Engineer: The target is a virion structural protein: MANTFKVVNFAAEPNTAGANSGAAYDVYTAGSGVTAIVLGLVLANIHTSQITADVRLVSTTSARGGNNDVANGTSVIIAGAPIPVGSSLEIMSGNKVVLEAGDKLSIDCSVADKLSGTLSIMEIT

The starting minibinder is: SYSFVDIVVLNPKGQIVLHIEIGKPSDEEVARLRERAEEYVEREGVEDYFLLVWRLPDDEEEYEDIKRWLRRRFGVELN

This is the structural model for those sequences.
Amino acid sequence: MANTFKVVNFAAEPNTAGANSGAAYDVYTAGSGVTAIVLGLVLANIHTSQITADVRLVSTTSARGGNNDVANGTSVIIAGAPIPVGSSLEIMSGNKVVLEAGDKLSIDCSVADKLSGTLSIMEIT
Amino acid sequence: SYSFVDIVVLNPKGQIVLHIEIGKPSDEEVARLRERAEEYVEREGVEDYFLLVWRLPDDEEEYEDIKRWLRRRFGVELN
Repeated sequence: MANTFKVVNFAAEPNTAGANSGAAYDVYTAGSGVTAIVLGLVLANIHTSQITADVRLVSTTSARGGNNDVANGTSVIIAGAPIPVGSSLEIMSGNKVVLEAGDKLSIDCSVADKLSGTLSIMEIT
Repeated sequence: SYSFVDIVVLNPKGQIVLHIEIGKPSDEEVARLRERAEEYVEREGVEDYFLLVWRLPDDEEEYEDIKRWLRRRFGVELN
């Protein structure tokens, strides 16, 4: 079993996924044979006005022997958090978010290509 | 550099859930804030903790939106 620390950067959401409201961008998908632990997430506003950000965990509970969600296994970690001009919002948690193989962390923002982010991960194989 | 007011938001249990650093902190100052936040989260077992570095705080509408979000997310009220 190996523990590997990894940084996943996304420099501005790369297309109009955020701008289309509800079309989130999948910034990380845990690979086959990987368990990933989210260590931190930094969201920076690179726009000339305020933006809002959404962060979602996409995971199917049936893959873990249960069905605890009404649909597709998506849970909302952050809904509509405002990030002022020139500012950044960092999320830290005492309860770690765990991604099993195929699970995704998805991010959306109110203005296309105006969110820059850094995701810190530990992958366990 | 000039800093305005640091804001610390508490949940009903008295735990810090948001620290707003207002002004233009250096990268080193932000790293120290992050380290302190990580230590706090681990020591106190805080489930959710946010660090907002708010560099351009002269838009009252932005502050109102932050207050609205805090009310919605944490049930807290700022002046």

Analyst: All structures and binding changes here are computed predictions, with no laboratory measurement behind them.

Engineer: What do the binder substitutions L51→R and L56→V do? Strand residue L51 pairs backbones with target E90 and packs against M92; loop residue L56 contacts target V85.

Analyst: Predicted affinity decreases sharply, and no reliable binding arrangement emerges. Arginine may suit the greasy methionine poorly, but the two effects can't be separated.

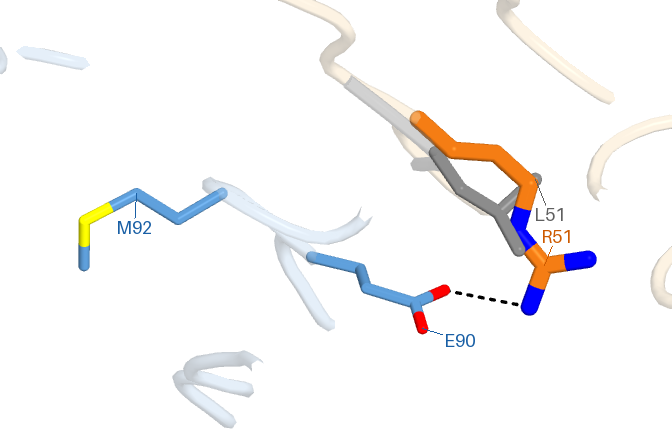
L51→R by target E90 and M92, with the old side chain gray, the new orange and target residues blue. In every panel, a dashed line is a polar contact in that particular model; the text goes by what most predictions agree on, which may be fewer bonds.

Engineer: What about V53→P with R55→N? These strand residues hydrogen-bond along target G86, S87 and S88.

Analyst: The mutant scores far below the starting design, and its placement is uncertain. Proline lacks the backbone NH used in strand pairing, a plausible cause, though asparagine may contribute.

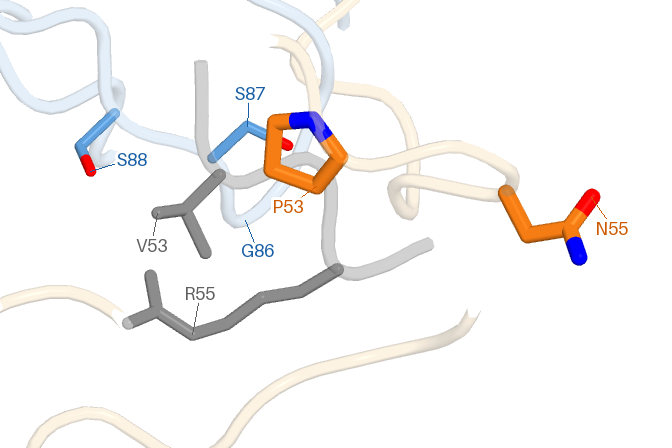
V53→P and R55→N, overlaid on the earlier pose, by target G86, S87 and S88.

Engineer: And L51→Y alone, at that contact with target M92?

Analyst: It is predicted to impair binding, leaving no dependable pose. The ring may fit against the methionine less well than leucine.

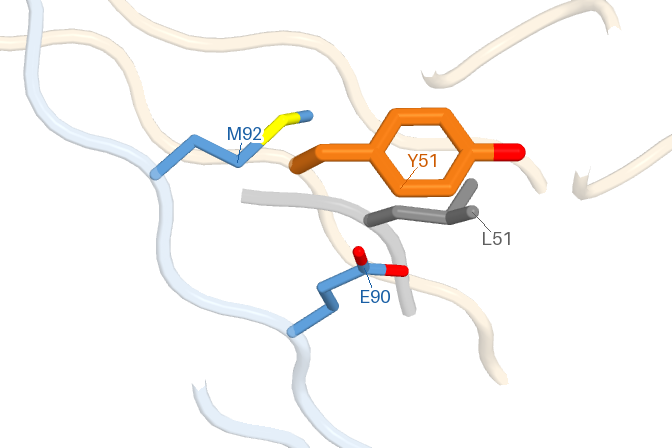
L51→Y by target E90 and M92.

Engineer: F50, on the strand, rests against target I78, L89 and I91. How does F50→W fare?

Analyst: It is predicted to be severely damaging. The binder has no convincing placement, perhaps because tryptophan is too bulky for this hydrophobic patch.

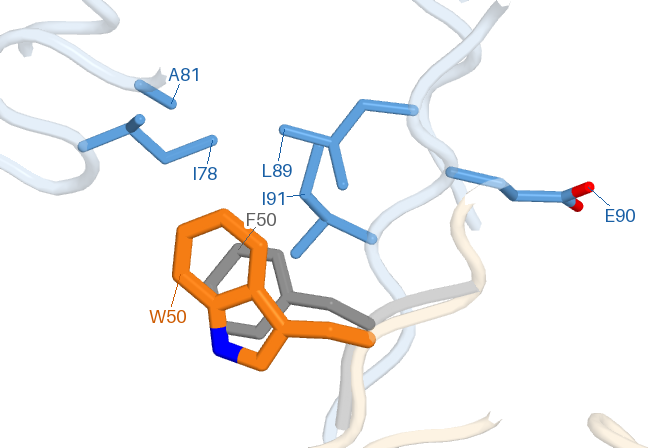
F50→W by target I78, A81, L89, E90 and I91.

Engineer: Take E62→G with L78→I, both in loops. E62 contacts target Q50 and P84 and hydrogen-bonds to V85's backbone; binder L78 has no consistent contact.

Analyst: Predicted affinity is essentially unchanged, so the starting design remains the current lead. G62 only grazes target Q50 and P84, and binder I78 stays uninvolved. The binder shifts, with Y49 pairing to target G94 instead of M92, so new contacts may offset lost ones.

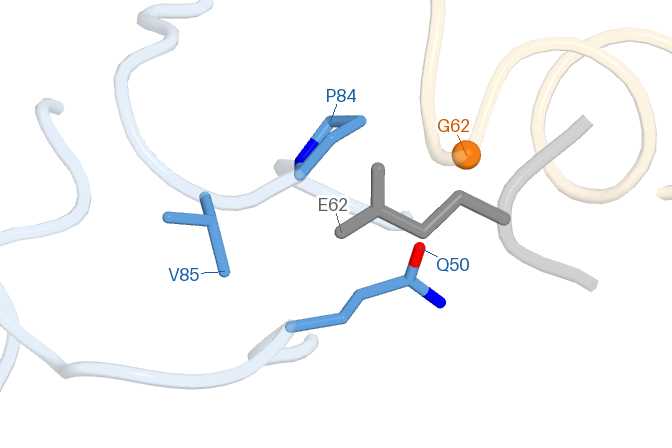
E62→G by target Q50, P84 and V85.

Engineer: W69, in the second helix, lies against target A81 and P82. What happens with W69→P?

Analyst: The complex is predicted to be greatly destabilized, with no trustworthy pose. Proline removes a broad packing surface and probably disrupts the helix.

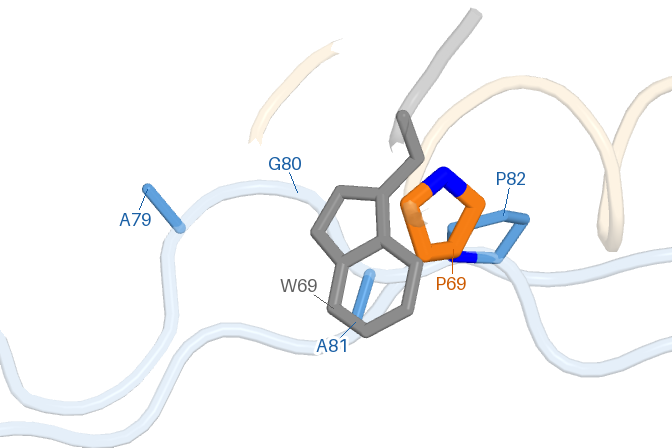
W69→P, overlaid on the earlier pose, by target A79, G80, A81 and P82.

Engineer: How about D48→S? This loop aspartate only brushes target M92 and S93.

Analyst: It scores far below the current lead, and docking becomes uncertain. Such faint contacts don't explain that; the acidic group might support the binder's own loop.

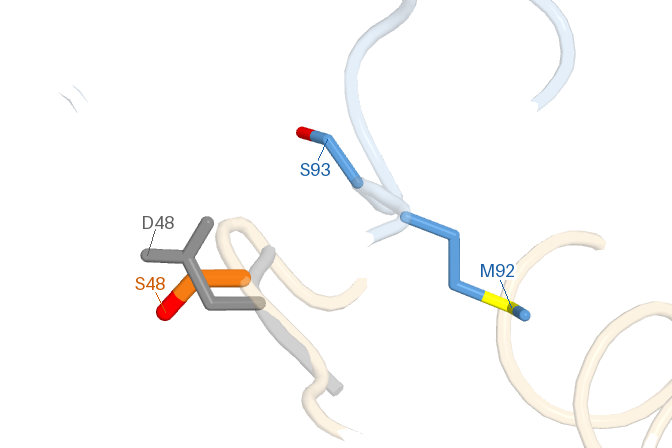
D48→S by target M92 and S93.

Engineer: V41, in the first helix, contacts target S93. What does V41→A do?

Analyst: Predicted affinity decreases. Alanine scarcely reaches target G94, and binder L52 loses its packing on target P84. The shorter side chain probably supports the helix less well against the target.

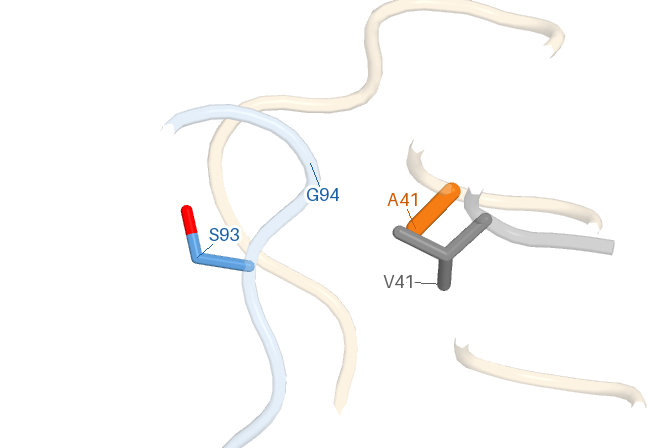
V41→A by target S93 and G94.

Engineer: Consider R34→M with F50→R. First-helix R34 forms a salt bridge with target E90, while F50 covers target I78, L89 and I91.

Analyst: The pair is predicted to impair binding, and no clear pose results. Placing a charge on that hydrophobic patch could be costly, but neither substitution is isolated.

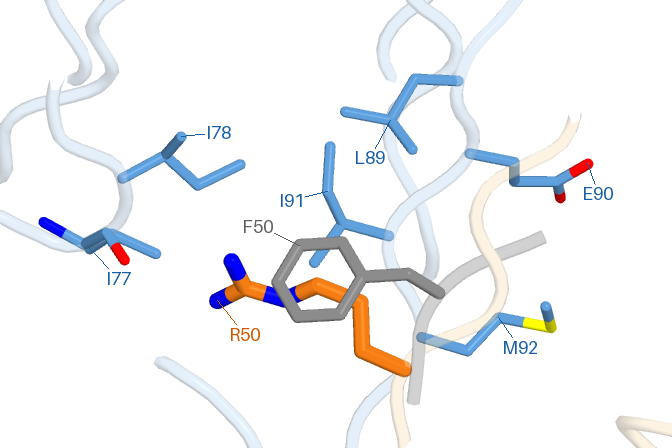
F50→R, overlaid on the earlier pose, by target I77, I78, L89, E90, I91 and M92.

Engineer: And R55→E alone? The arginine packs against target G86 and hydrogen-bonds there and at S87.

Analyst: Predicted affinity drops steeply, without a reliable placement. Glutamate loses arginine's side-chain hydrogen-bond donors and may be repelled by target E90.

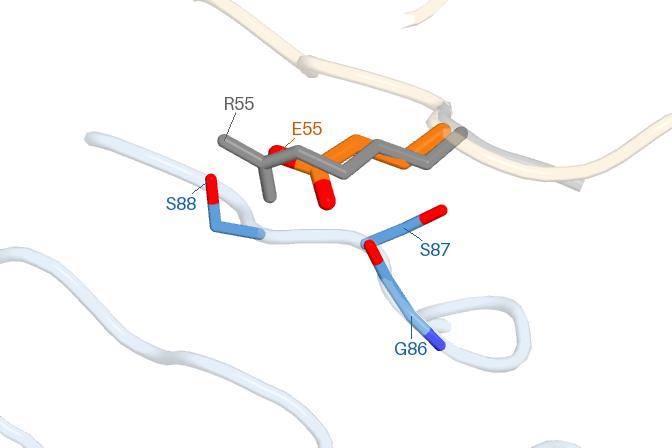
R55→E by target G86, S87 and S88.

Engineer: I66, in the second helix, sits against target P84. What comes of I66→F?

Analyst: It is predicted to destabilize the complex considerably. No definite pose appears, and I suspect the ring crowds the proline.

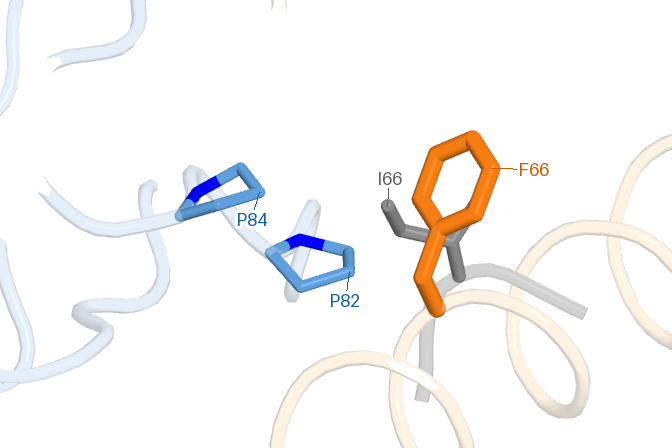
I66→F by target P82 and P84.

Engineer: What about E62→G with F74→Y? E62 touches target Q50, P84 and V85; second-helix F74 has no regular target contact.

Analyst: This is predicted to improve binding and becomes the current lead. G62 hardly touches the target, and Y74 makes no lasting contact. The binder slides along the target strand: L51 now pairs with target M92, and R55 pairs with S88 and forms a salt bridge to E90. Binder V30 and R34 also pack against target M92. This new register may explain the gain, but E62→G was neutral alongside L78→I, so glycine can't take sole credit.

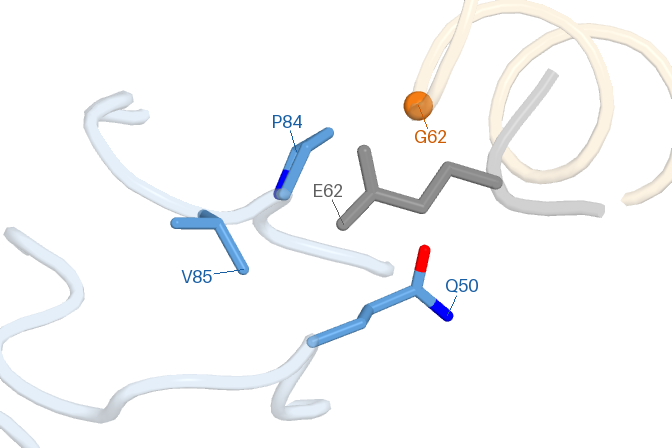
E62→G by target Q50, P84 and V85.

Engineer: On that background, how do D48→E and I66→V fare? D48 now grazes target N95, and I66 contacts target P84.

Analyst: They are predicted to be tolerated, with no real gain, and aren't kept. Both contacts persist, while binder R34 trades its bridge with target E90 for contacts with L39. Keeping an acid at 48 and a compact branched residue at 66 may be enough.

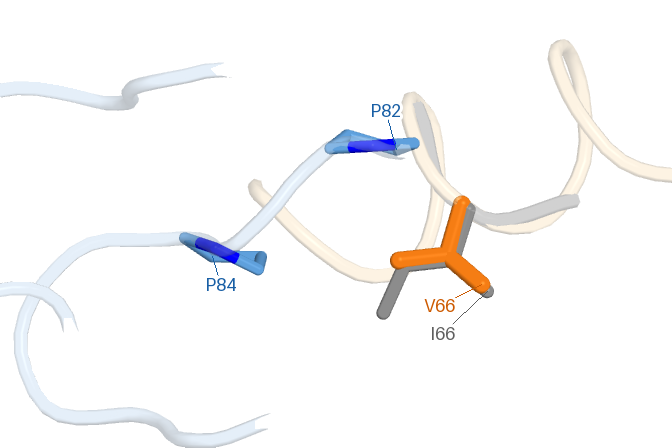
I66→V by target P82 and P84.

Engineer: And L51→I with R55→Q? L51 pairs with and packs against target M92; R55 pairs with target S88 and bridges to E90.

Analyst: The mutant scores below the current lead. The strand slips back, I51 pairing with target E90 while still touching M92, and Q55 pairing with target G86. Losing the salt bridge could release the register, though isoleucine's branching may matter too.

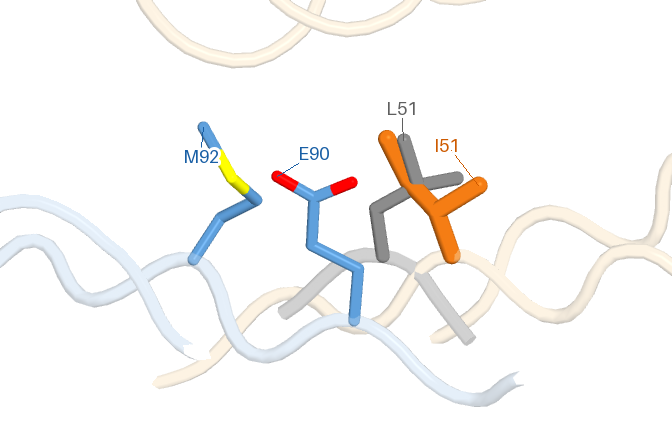
L51→I by target E90 and M92, with the old binder overlaid on the new pose.

Engineer: Loop residue Y49 packs against target G94 and makes backbone hydrogen bonds to G94 and N95. What does Y49→V do?

Analyst: It is predicted to be damaging. Valine keeps only the G94 backbone bond, and binder V41 and V46 lose contacts with target N95. The flat ring probably helps seat this loop against the glycine.

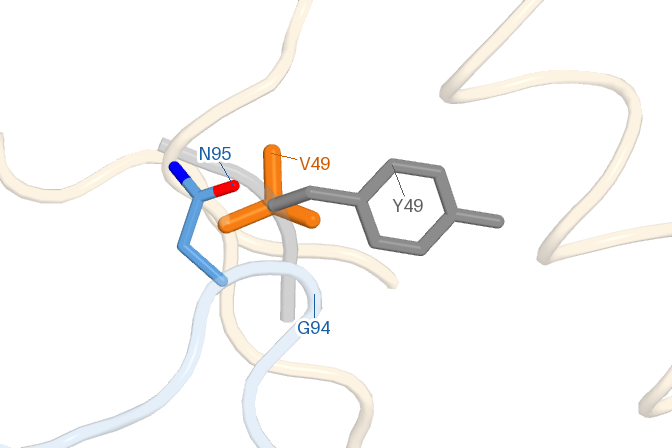
Y49→V by target G94 and N95.

Engineer: R34 bridges to target E90 and lies against M92. What about R34→L?

Analyst: Predicted affinity increases, making this the current lead. Leucine keeps the methionine contact, although the bridge goes, as does binder V46's bond to target N95. A nonpolar neighbor likely suits M92, and binder R55 already offers E90 a positive partner.

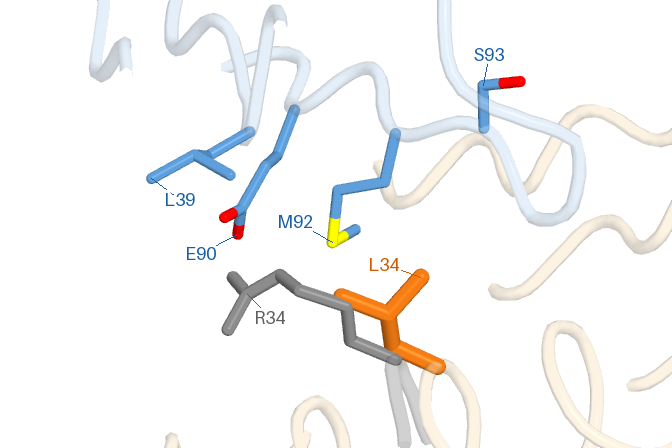
R34→L by target L39, E90, M92 and S93.

Engineer: How about L52→H with R55→T? Strand residue L52 packs against target I78 and I91, and R55 pairs with target S88 and bridges to E90.

Analyst: Together they are predicted to impair binding heavily. Histidine merely skims the hydrophobic patch, and threonine keeps the backbone pairing without the salt bridge. Either loss could be responsible.

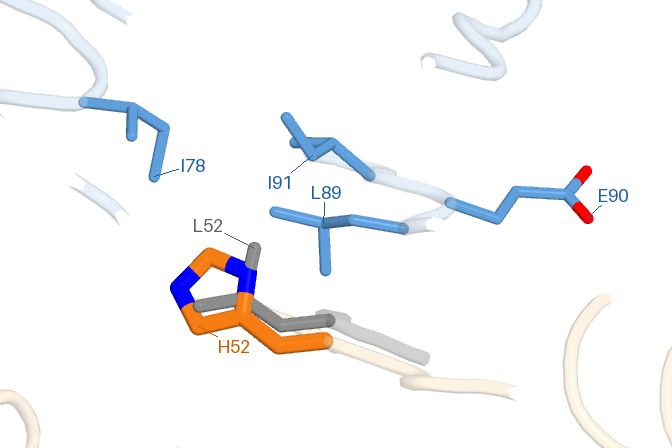
L52→H by target I78, L89, E90 and I91.

Engineer: In this register, F50 contacts target I77, S93 and V97. What happens with F50→L?

Analyst: It is predicted to be advantageous and is kept. Leucine only lightly touches target I77, I78, I91 and M92, but binder L52 gains packing on target L89, and Y49 gains a backbone bond to target S93. A smaller nonpolar residue may let its neighbors settle closer.

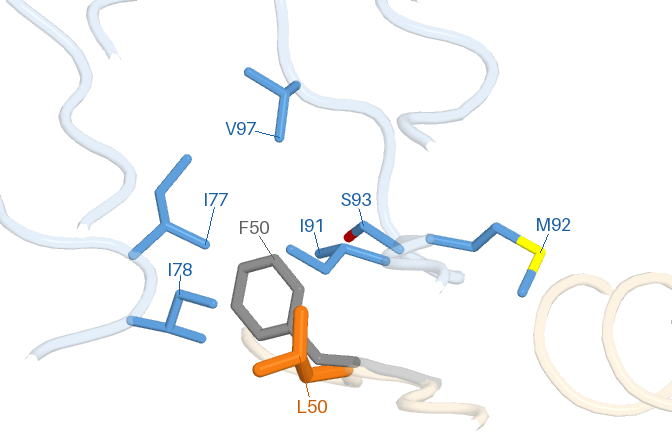
F50→L by target I77, I78, I91, M92, S93 and V97.

Engineer: Which design comes out best overall?

Analyst: The one combining R34→L, F50→L, E62→G and F74→Y, which scores far above the start and has a confidently predicted interface: SYSFVDIVVLNPKGQIVLHIEIGKPSDEEVARLLERAEEYVEREGVEDYLLLVWRLPDDEEGYEDIKRWLRRRYGVELN

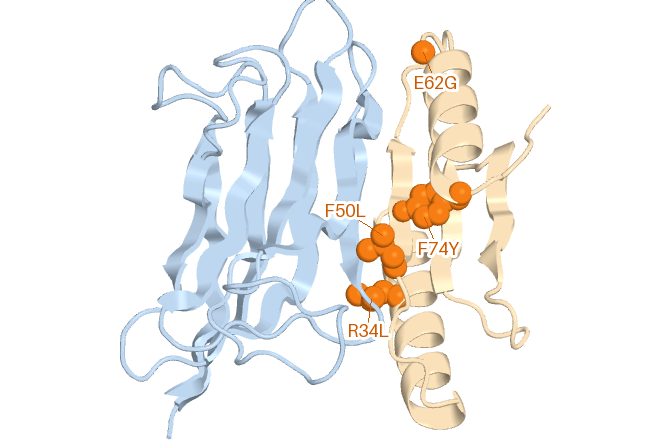
The whole final complex, with the target pale blue, the binder pale orange and side chains differing from the start as orange spheres.

Engineer: So what does this target want from a binder?

Analyst: The predictions favor strand pairing, with binder L51, V53 and R55 bonded to the backbones of target M92, E90 and S88. They favor nonpolar side chains around target M92, from binder V30, L34 and L51, and over target I78, L89 and I91, from binder L52. Arginine at binder 55 complements target E90, while binder E38 bridges to target K96.

At one end, binder V41 and Y49 hold the target's G94–N95 loop. At the other, binder W69 covers target G80 through P82, and a compact branched residue at 66 meets target P84. Leucine at binder 50 and an acid at 48 are also favored, as is G62 together with Y74, though that pair's role is unclear.

The predictions argue against proline in the pairing strand or second helix, larger rings at binder 50, 51 or 66, trimming V41 or Y49, and replacing R55. Polar residues facing the hydrophobic patches also look unfavorable, although that evidence comes only from paired substitutions.